The surface we are covering lies near the N-terminus of an HxlR family transcriptional regulator from Bacteroidota. It is largely helical, with aromatic and aliphatic side chains set among asparagines and glutamates.

Here is the target: MLNGYRLIQNKFMEEIKENQTDNKAFTEECHKVLMAVSDALYAIGGKWKLMIIIAMARGNKRFTEIQRQVTGISARVLSSELKELEMNGFIIKKVENGYPVTIEYELLPYSHTLEEVVGAMTKWGMQHREKIKSEQSSGKLKNDKKPNN

And here is our starting minibinder, 89 residues long: SPLKRALLRELRVVIRFSRLTREETDNPDHIYTLDRIYNKAKSLYDEVAARLAAEEGDAEPSEADKIANAQTPASIMILRAEIQVILSQ

Structure prediction before any mutation:
């Protein structure tokens, strides 16, 4: 069994290496994947942007409401993050010139494109947390939830 | 489409080596994982192959075709890495 794995491993690595030199279209597409992920991180990356979007999707429109929902964010950082989200077309700042002046932030339709991203991150995050909990409880990952637990 | 043919070539490698590795092991955890890898790679292969064939019969790339072209390379890279992890054990 281990000898069989070693032979297969050698052939597999050789074929992967050969394909890197001979399959330029695939290599270029892999690079495009990296560039696309980089673009996504630039637009919605960091600690706060998606959490701000989620807070706003839950109906928080005022600066102080959003700040309260995004635990740990400073007013200075929230202001900066909101400006970036507006520049990228996810939100709009609405100023009502009455007395008193009221300021509200609203999600723009482009923010709906983030629904699948948030969903995927949520699913992955939940699975990752469960993995971390299992590892912390034992290093005995194999037995933690099995019949011999 | 040179990209679709490249994707099919890479998927054939994943399919072949998941099968070869599957045949060399009695480890149930490896078997489960290799079967999942095979099924995913085969599903992607069939999808890309069908879209390649339809190019000659249809005029324009579908929205599904555009999405598959963007996602399939990442899937292949991950599936290859999973086989490598198994083989290193």
């Amino acid at each position: 069994m281990l000898n069989g794995y070693r032979l297969i491993q050698n052939k597999f690595m050789e074929e992967i290496k050969e394909n890197q030199t001979d399959n330029k279209a695939f290599t270029e597409e892999c690079h495009k994947v990296l560039m696309a992920v980089s673009d996504a991180l630039y637009a919605i990356g960091g600690k706060w942007k998606l959490m701000i979007i989620i807070a706003m999707a839950r109906g928080n429109k005022r600066f102080t409401e959003i700040q309260r929902q995004v635990t740990g964010i400073s007013a200075r950082v929230l202001s900066s993050e909101l400006k970036e989200l507006e520049m990228n077309g996810f939100i709009i700042k609405k100023v009502e010139n009455g007395y008193p002046v009221t300021i509200e932030y609203e999600l723009l339709p482009y923010s709906h494109t983030l629904e699948e991203v948030v969903g995927a991150m949520t699913k992955w995050g939940m699975q990752h947390r469960e993995k971390i909990k299992s590892e912390q409880s034992s290093g005995k990952l194999k037995n933690d939830k099995k019949p011999n637990n | 489409s040179p990209l679709k043919r490249a994707l099919l070539r890479e998927l054939r490698v994943v399919i072949r080596f998941s099968r070869l590795t599957r045949e060399e092991t009695d480890n149930p955890d490896h078997i489960y994982t290799l079967d999942r890898i095979y099924n995913k790679a085969k599903s992607l292969y069939d999808e890309v192959a069908a879209r390649l064939a339809a190019e000659e019969g249809d005029a324009e790339p579908s929205e599904a075709d555009k999405i598959a072209n963007a996602q399939t390379p990442a899937s292949i890279m991950i599936l290859r890495a999973e086989i490598q992890v198994i083989l290193s054990q």

The binder's first and third helices make most of the contacts, around the target's Tyr5, Phe12 and Phe26. Each mutant is built on the best design so far, which I call the template, and compared with it. Every structure and binding effect here is computed, not measured.

We begin with Glu10 to Arg, Thr25 to Met and Met77 to Ala, which are predicted to diminish binding sharply. The original residues hydrogen-bond to the target's Asn19, Asn23 and Tyr5 and touch its Cys30. Those contacts may be lost, but the mutant has no reliable pose to inspect.

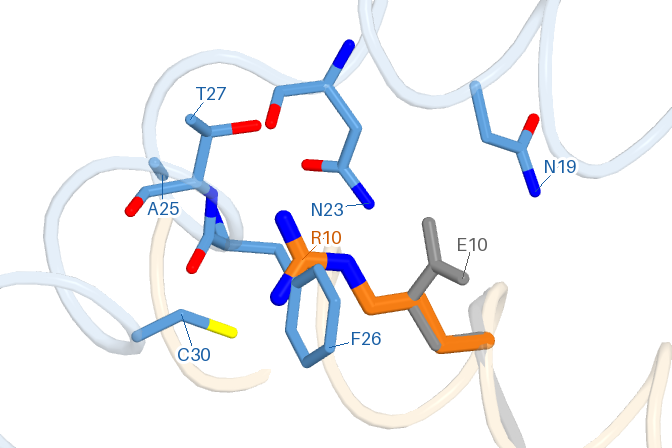
Glu10 to Arg, overlaid on the template's pose, with the old side chain gray, the new one orange, and target residues including Asn19, Asn23 and Phe26 blue. The close-ups each come from a single predicted structure, whose polar contacts are dashed; the description keeps to bonds found in a majority of the models.

With Leu3 to Lys, Glu10 to Asp and Ile83 to Met, predicted binding diminishes. The shorter aspartate might fit less well between target Asn19 and Phe26, though the placement is uncertain, and contacts with target Glu29 and Phe12 are also at stake.

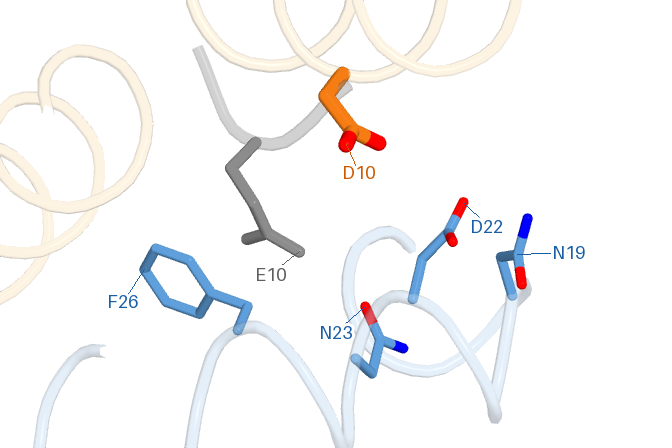
Glu10 to Asp, near target Asn19, Asp22, Asn23 and Phe26.

Now take Ala6 to Arg, Thr25 to Ile and Leu87 to Ile. Binding is predicted to diminish greatly. Leu87 nestles among target Tyr5, Ile8, Gln9 and Phe12, where different branching could matter, and isoleucine lacks Thr25's hydroxyl. Without a trustworthy complex, these remain guesses.

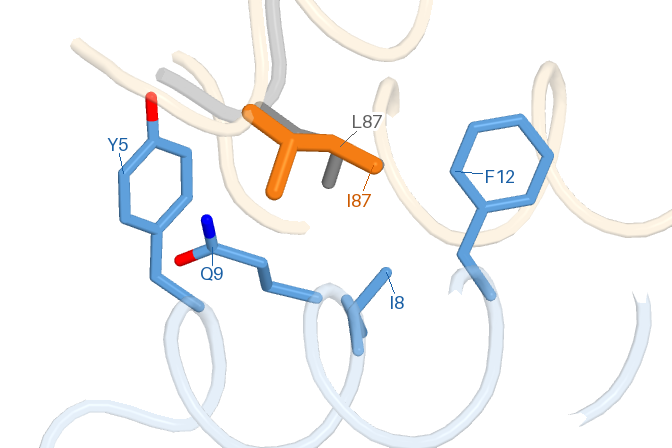
Leu87 to Ile, among target Tyr5, Ile8, Gln9 and Phe12.

Leu3 to Phe and His30 to Arg are together predicted to diminish binding. Leu3 rests against target Glu29, while His30, on the second helix, hydrogen-bonds to target Tyr5. Where the larger replacements sit is unresolved.

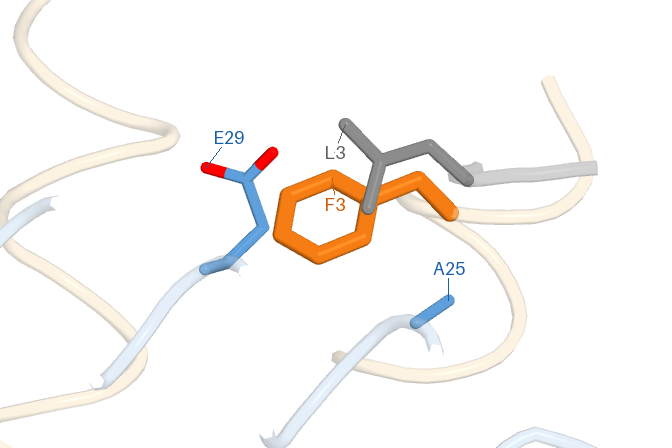
Leu3 to Phe, beside target Ala25 and Glu29.

What about Glu10 to Tyr with His30 to Val? This pair is predicted to diminish binding severely. No dependable pose emerges, but valine cannot reproduce histidine's hydrogen bond to target Tyr5, and tyrosine may poorly replace a carboxylate that bridges two target asparagines.

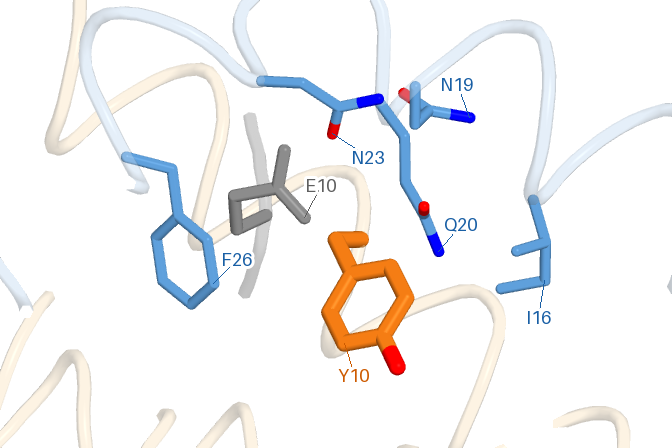
Glu10 to Tyr, near target Asn19, Asn23 and Phe26.

Changing Glu24 to Phe and Ile76 to Leu is predicted to diminish binding. Glu24 lies against target Gly4, Tyr5 and Ile8, and Ile76 against target Phe26. The mutant cannot be placed with confidence, so the cause stays open.

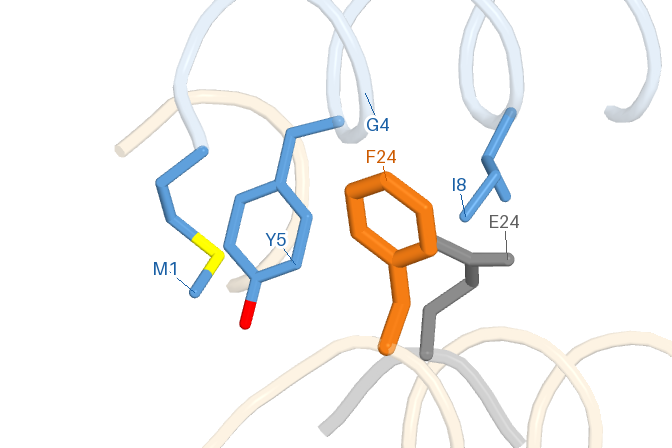
Glu24 to Phe, near target Gly4, Tyr5 and Ile8.

Next come Ala6 to Ser and Ile78 to Phe, which are predicted to boost binding. Serine keeps alanine's backbone hydrogen bond to target Asn23 and adds one through its hydroxyl. Nearby, binder Arg9 gains a hydrogen bond to target Asn19 and a salt bridge to target Asp22. Position 78 has no stable target contact before or after, so serine offers the easier explanation, though the edits are not separated. Both enter the template.

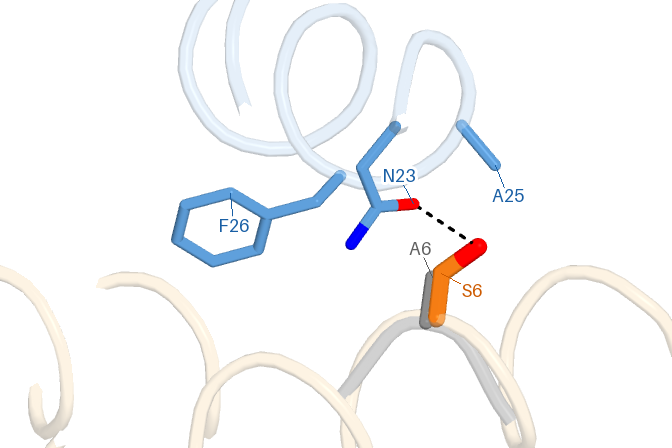
Ala6 to Ser, beside target Asn23, Ala25 and Phe26.

Phe17 to Tyr, Thr21 to Ile and Pro73 to Ala are predicted to boost binding greatly. Tyr17 keeps the ring against target Ile8, Lys11 and Phe12, while leaving Glu15. Ile21 reaches target Ile8 as well as Tyr5, plausibly suiting this nonpolar patch better than threonine. Ala73 retains proline's contacts with target Phe26 and Glu29, and binder Ala70 gains a backbone hydrogen bond to that glutamate, perhaps because the helix relaxes without proline. Binder Leu3 also reaches target Ala25, while Arg9 loses its salt bridge and Glu24 leaves target Tyr5. The credit belongs to the set, and all three edits join the template.

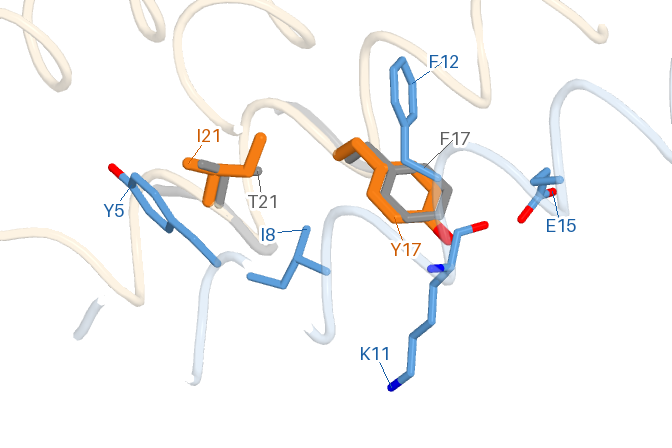
Phe17 to Tyr and Thr21 to Ile, with target Tyr5, Ile8, Lys11, Phe12 and Glu15.

With Ser6 to Phe and Leu20 to Tyr, binding is predicted to diminish. In this template, both original residues only graze the target. The new rings reach target Asn23, Ala25 and Ile8, but binder Glu10 loses its hydrogen bond to target Asn19, so the bulk may disturb its neighbours.

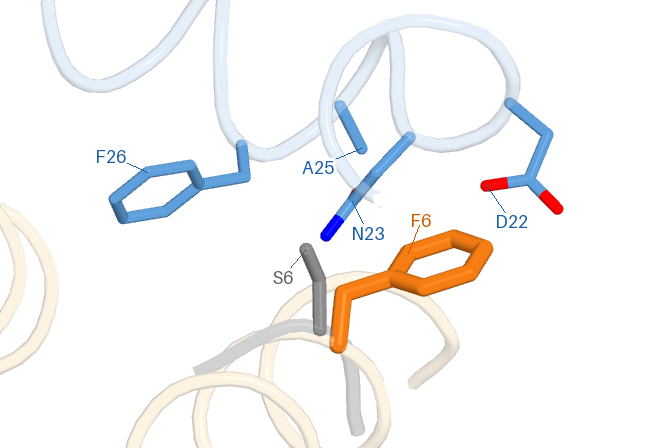
Ser6 to Phe, near target Asp22, Asn23, Ala25 and Phe26.

Consider Tyr17 to His and Thr25 to Phe. Predicted binding diminishes. Histidine gains a hydrogen bond to target Glu15 but gives up target Ile8 and Lys11. Phe25 touches more surface, yet cannot hydrogen-bond to target Tyr5. Either trade could be responsible.

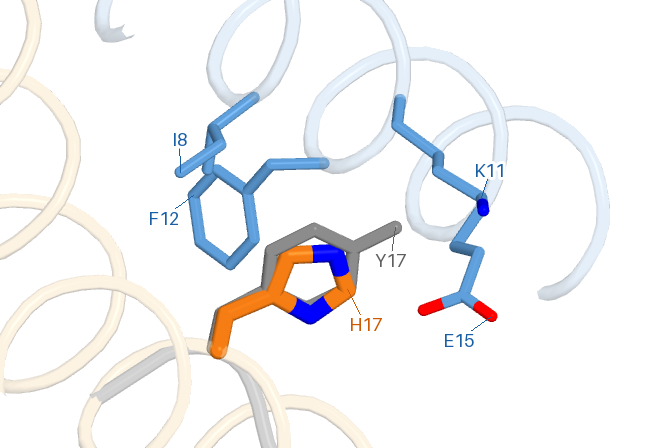
Tyr17 to His, among target Ile8, Lys11, Phe12 and Glu15.

The mutant carrying His30 to Trp and Ala73 to Phe is predicted to diminish binding steeply. Phe73 extends onto target Cys30 and Val33, but Trp30 loses the hydrogen bond to target Tyr5. Binder Ile21 also leaves that tyrosine, and Glu10's bond to target Asn19 breaks. The large rings may be shifting the whole binder.

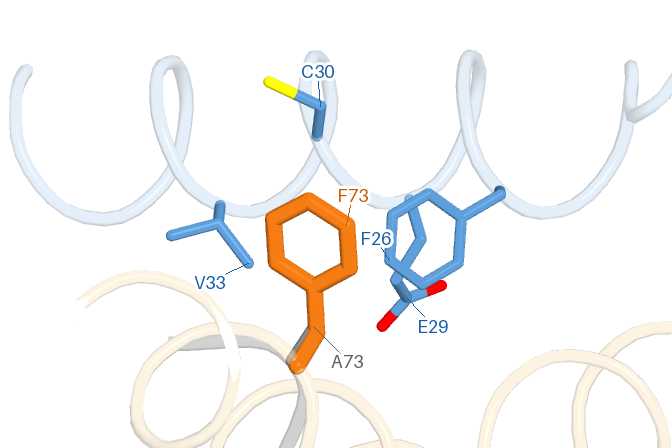
Ala73 to Phe, with target Phe26, Glu29, Cys30 and Val33.

For Ile21 to Trp, Ala70 to Lys and Met77 to Ile, the prediction is diminished binding. Lys70 swaps the backbone bond to target Glu29 for a salt bridge, and Ile77 loses methionine's contact with target Val33. Trp21 keeps the same partners but may crowd binder Thr25 and His30, which both lose contacts with target Tyr5.

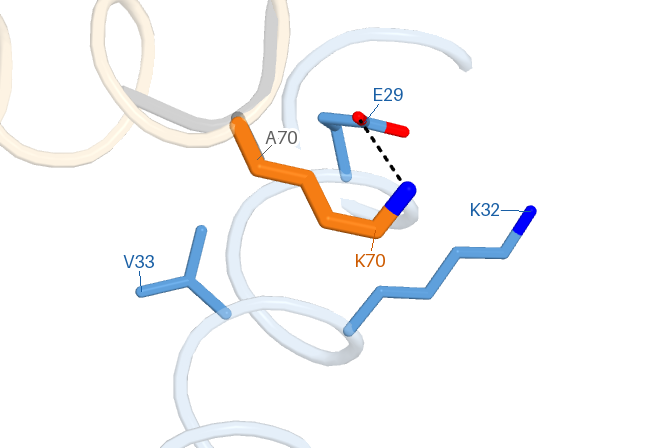
Ala70 to Lys, near target Glu29, Lys32 and Val33.

Asn39 to Thr and Arg80 to Ile leave predicted binding essentially unchanged. Neither residue at 39 steadily touches the target. Isoleucine meets target Phe12 and Ile16 just as arginine does, suggesting that the carbon chain matters more here than the charge. Glu10's bond to target Asn19 disappears too, so losing it is not always decisive. We keep the template.

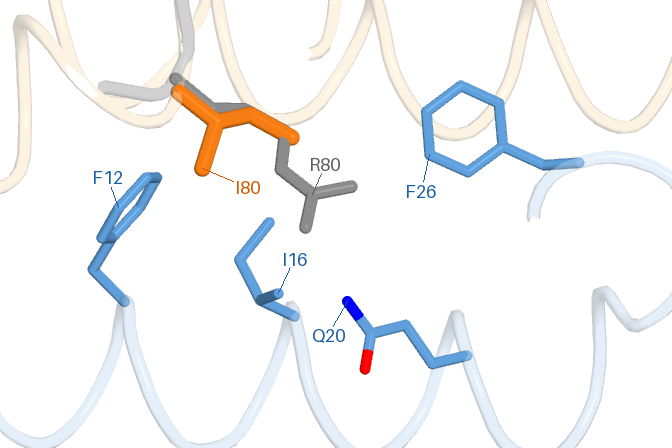
Arg80 to Ile, near target Phe12, Ile16, Gln20 and Phe26.

Suppose we change Glu10 to Gln, Ala73 to Val and Gln84 to Met. That is predicted to diminish binding. Gln10 keeps target Phe26 but lets go of Asn19. Val73 adds target Cys30 and Val33, while binder Ala70 loses its backbone bond, and Met84 keeps the same partners. The lost polar contacts may outweigh the added packing.

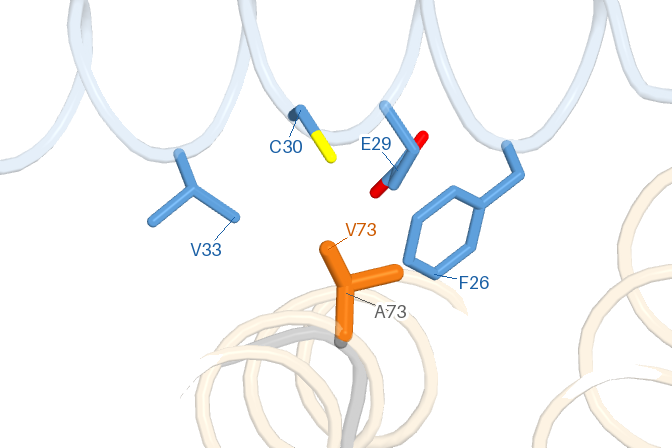
Ala73 to Val, with target Phe26, Glu29, Cys30 and Val33.

Glu10 to Asp, Glu24 to Met and Ile76 to Met are predicted to diminish binding sharply. Asp10 hydrogen-bonds to both target Asn19 and Asn23 but no longer reaches target Phe26, hinting that glutamate's length matters. Both methionines retain the old contacts, so the size of the drop is not fully explained.

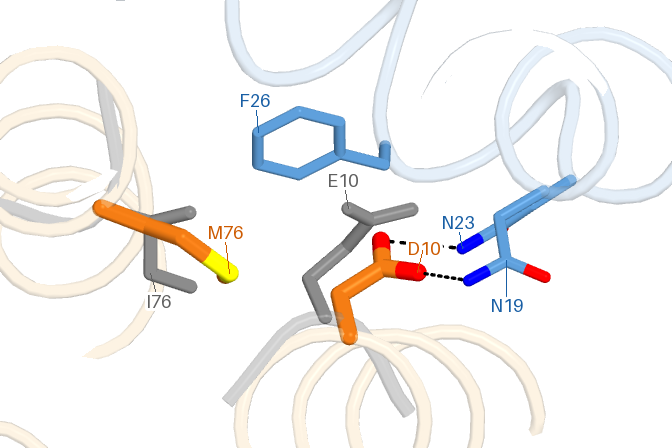
Glu10 to Asp and Ile76 to Met, around target Asn19, Asn23 and Phe26.

Pair Ile76 to Leu with Ile86 to Tyr, and predicted binding diminishes. Leucine still meets target Phe26. Tyr86 adds a hydrogen bond to target Tyr5, but binder His30 loses its own, and neither it nor Thr25 now packs against that ring. The newcomer may displace the existing partners.

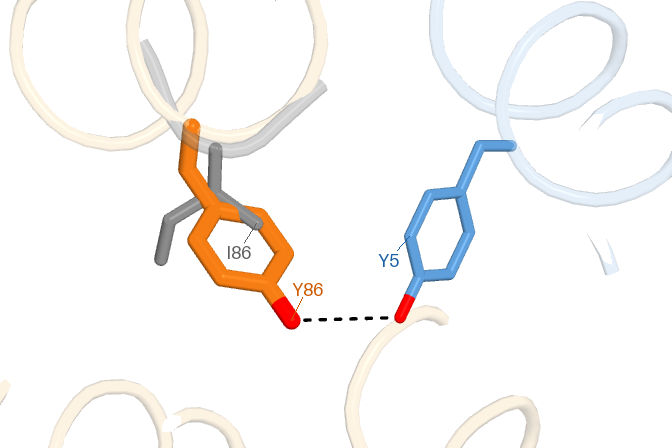
Ile86 to Tyr, beside target Tyr5.

Ser6 to Tyr, Ala70 to Arg and Gln89 to Tyr are predicted to diminish binding greatly. Arg70 trades the backbone bond to target Glu29 for a salt bridge, but sits close to target Lys32, which may repel it. Tyr6 leans on target Asn23 and Ala25, while position 89 hardly touches the target either way.

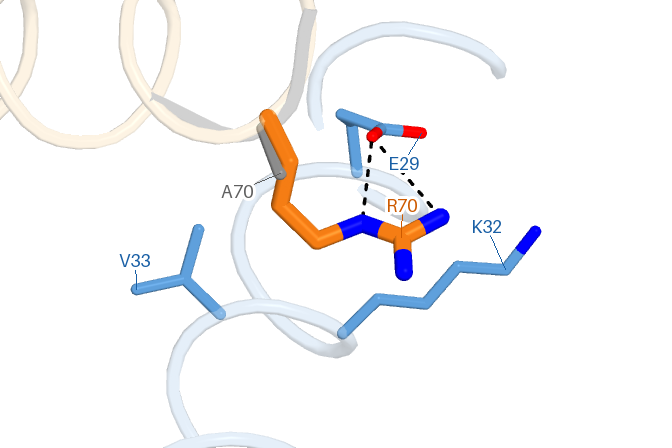
Ala70 to Arg, near target Glu29, Lys32 and Val33.

Our best design therefore carries Ala6 to Ser, Phe17 to Tyr, Thr21 to Ile, Pro73 to Ala and Ile78 to Phe. Its interface is confidently modelled, and the edits are predicted to boost binding greatly over the start.

Here is its sequence: SPLKRSLLRELRVVIRYSRLIREETDNPDHIYTLDRIYNKAKSLYDEVAARLAAEEGDAEPSEADKIANAQTAASIMFLRAEIQVILSQ

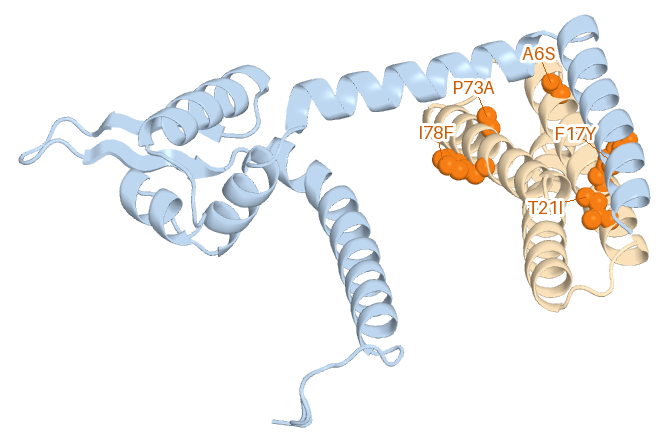
The final complex, with the target pale blue, the binder pale orange, and side chains that differ from the start as orange spheres.

So what does this target want? Around its Tyr5, Ile8 and Phe12, the predictions favor a largely nonpolar cover from binder Tyr17, Ile21, Ile83, Ile86 and Leu87, with Thr25 and His30 hydrogen-bonding to the target tyrosine. Farther along, they favor binder Arg16 paired with target Glu15, and a glutamate at 10 that reaches both target Asn19 and Phe26. Binder Leu7 and Ile76 supply aliphatic packing for that phenylalanine, and Met77 spans target Cys30 and Val33. Binder position 80 appears to accept arginine or isoleucine, while 6, 70 and 73 fare best with small side chains.

Because the edits come in groups, these preferences are inferences. With that caution, the predictions favor avoiding bulk at those small positions, positive charge near target Lys32, and any new contact that costs the existing hydrogen bonds to target Tyr5.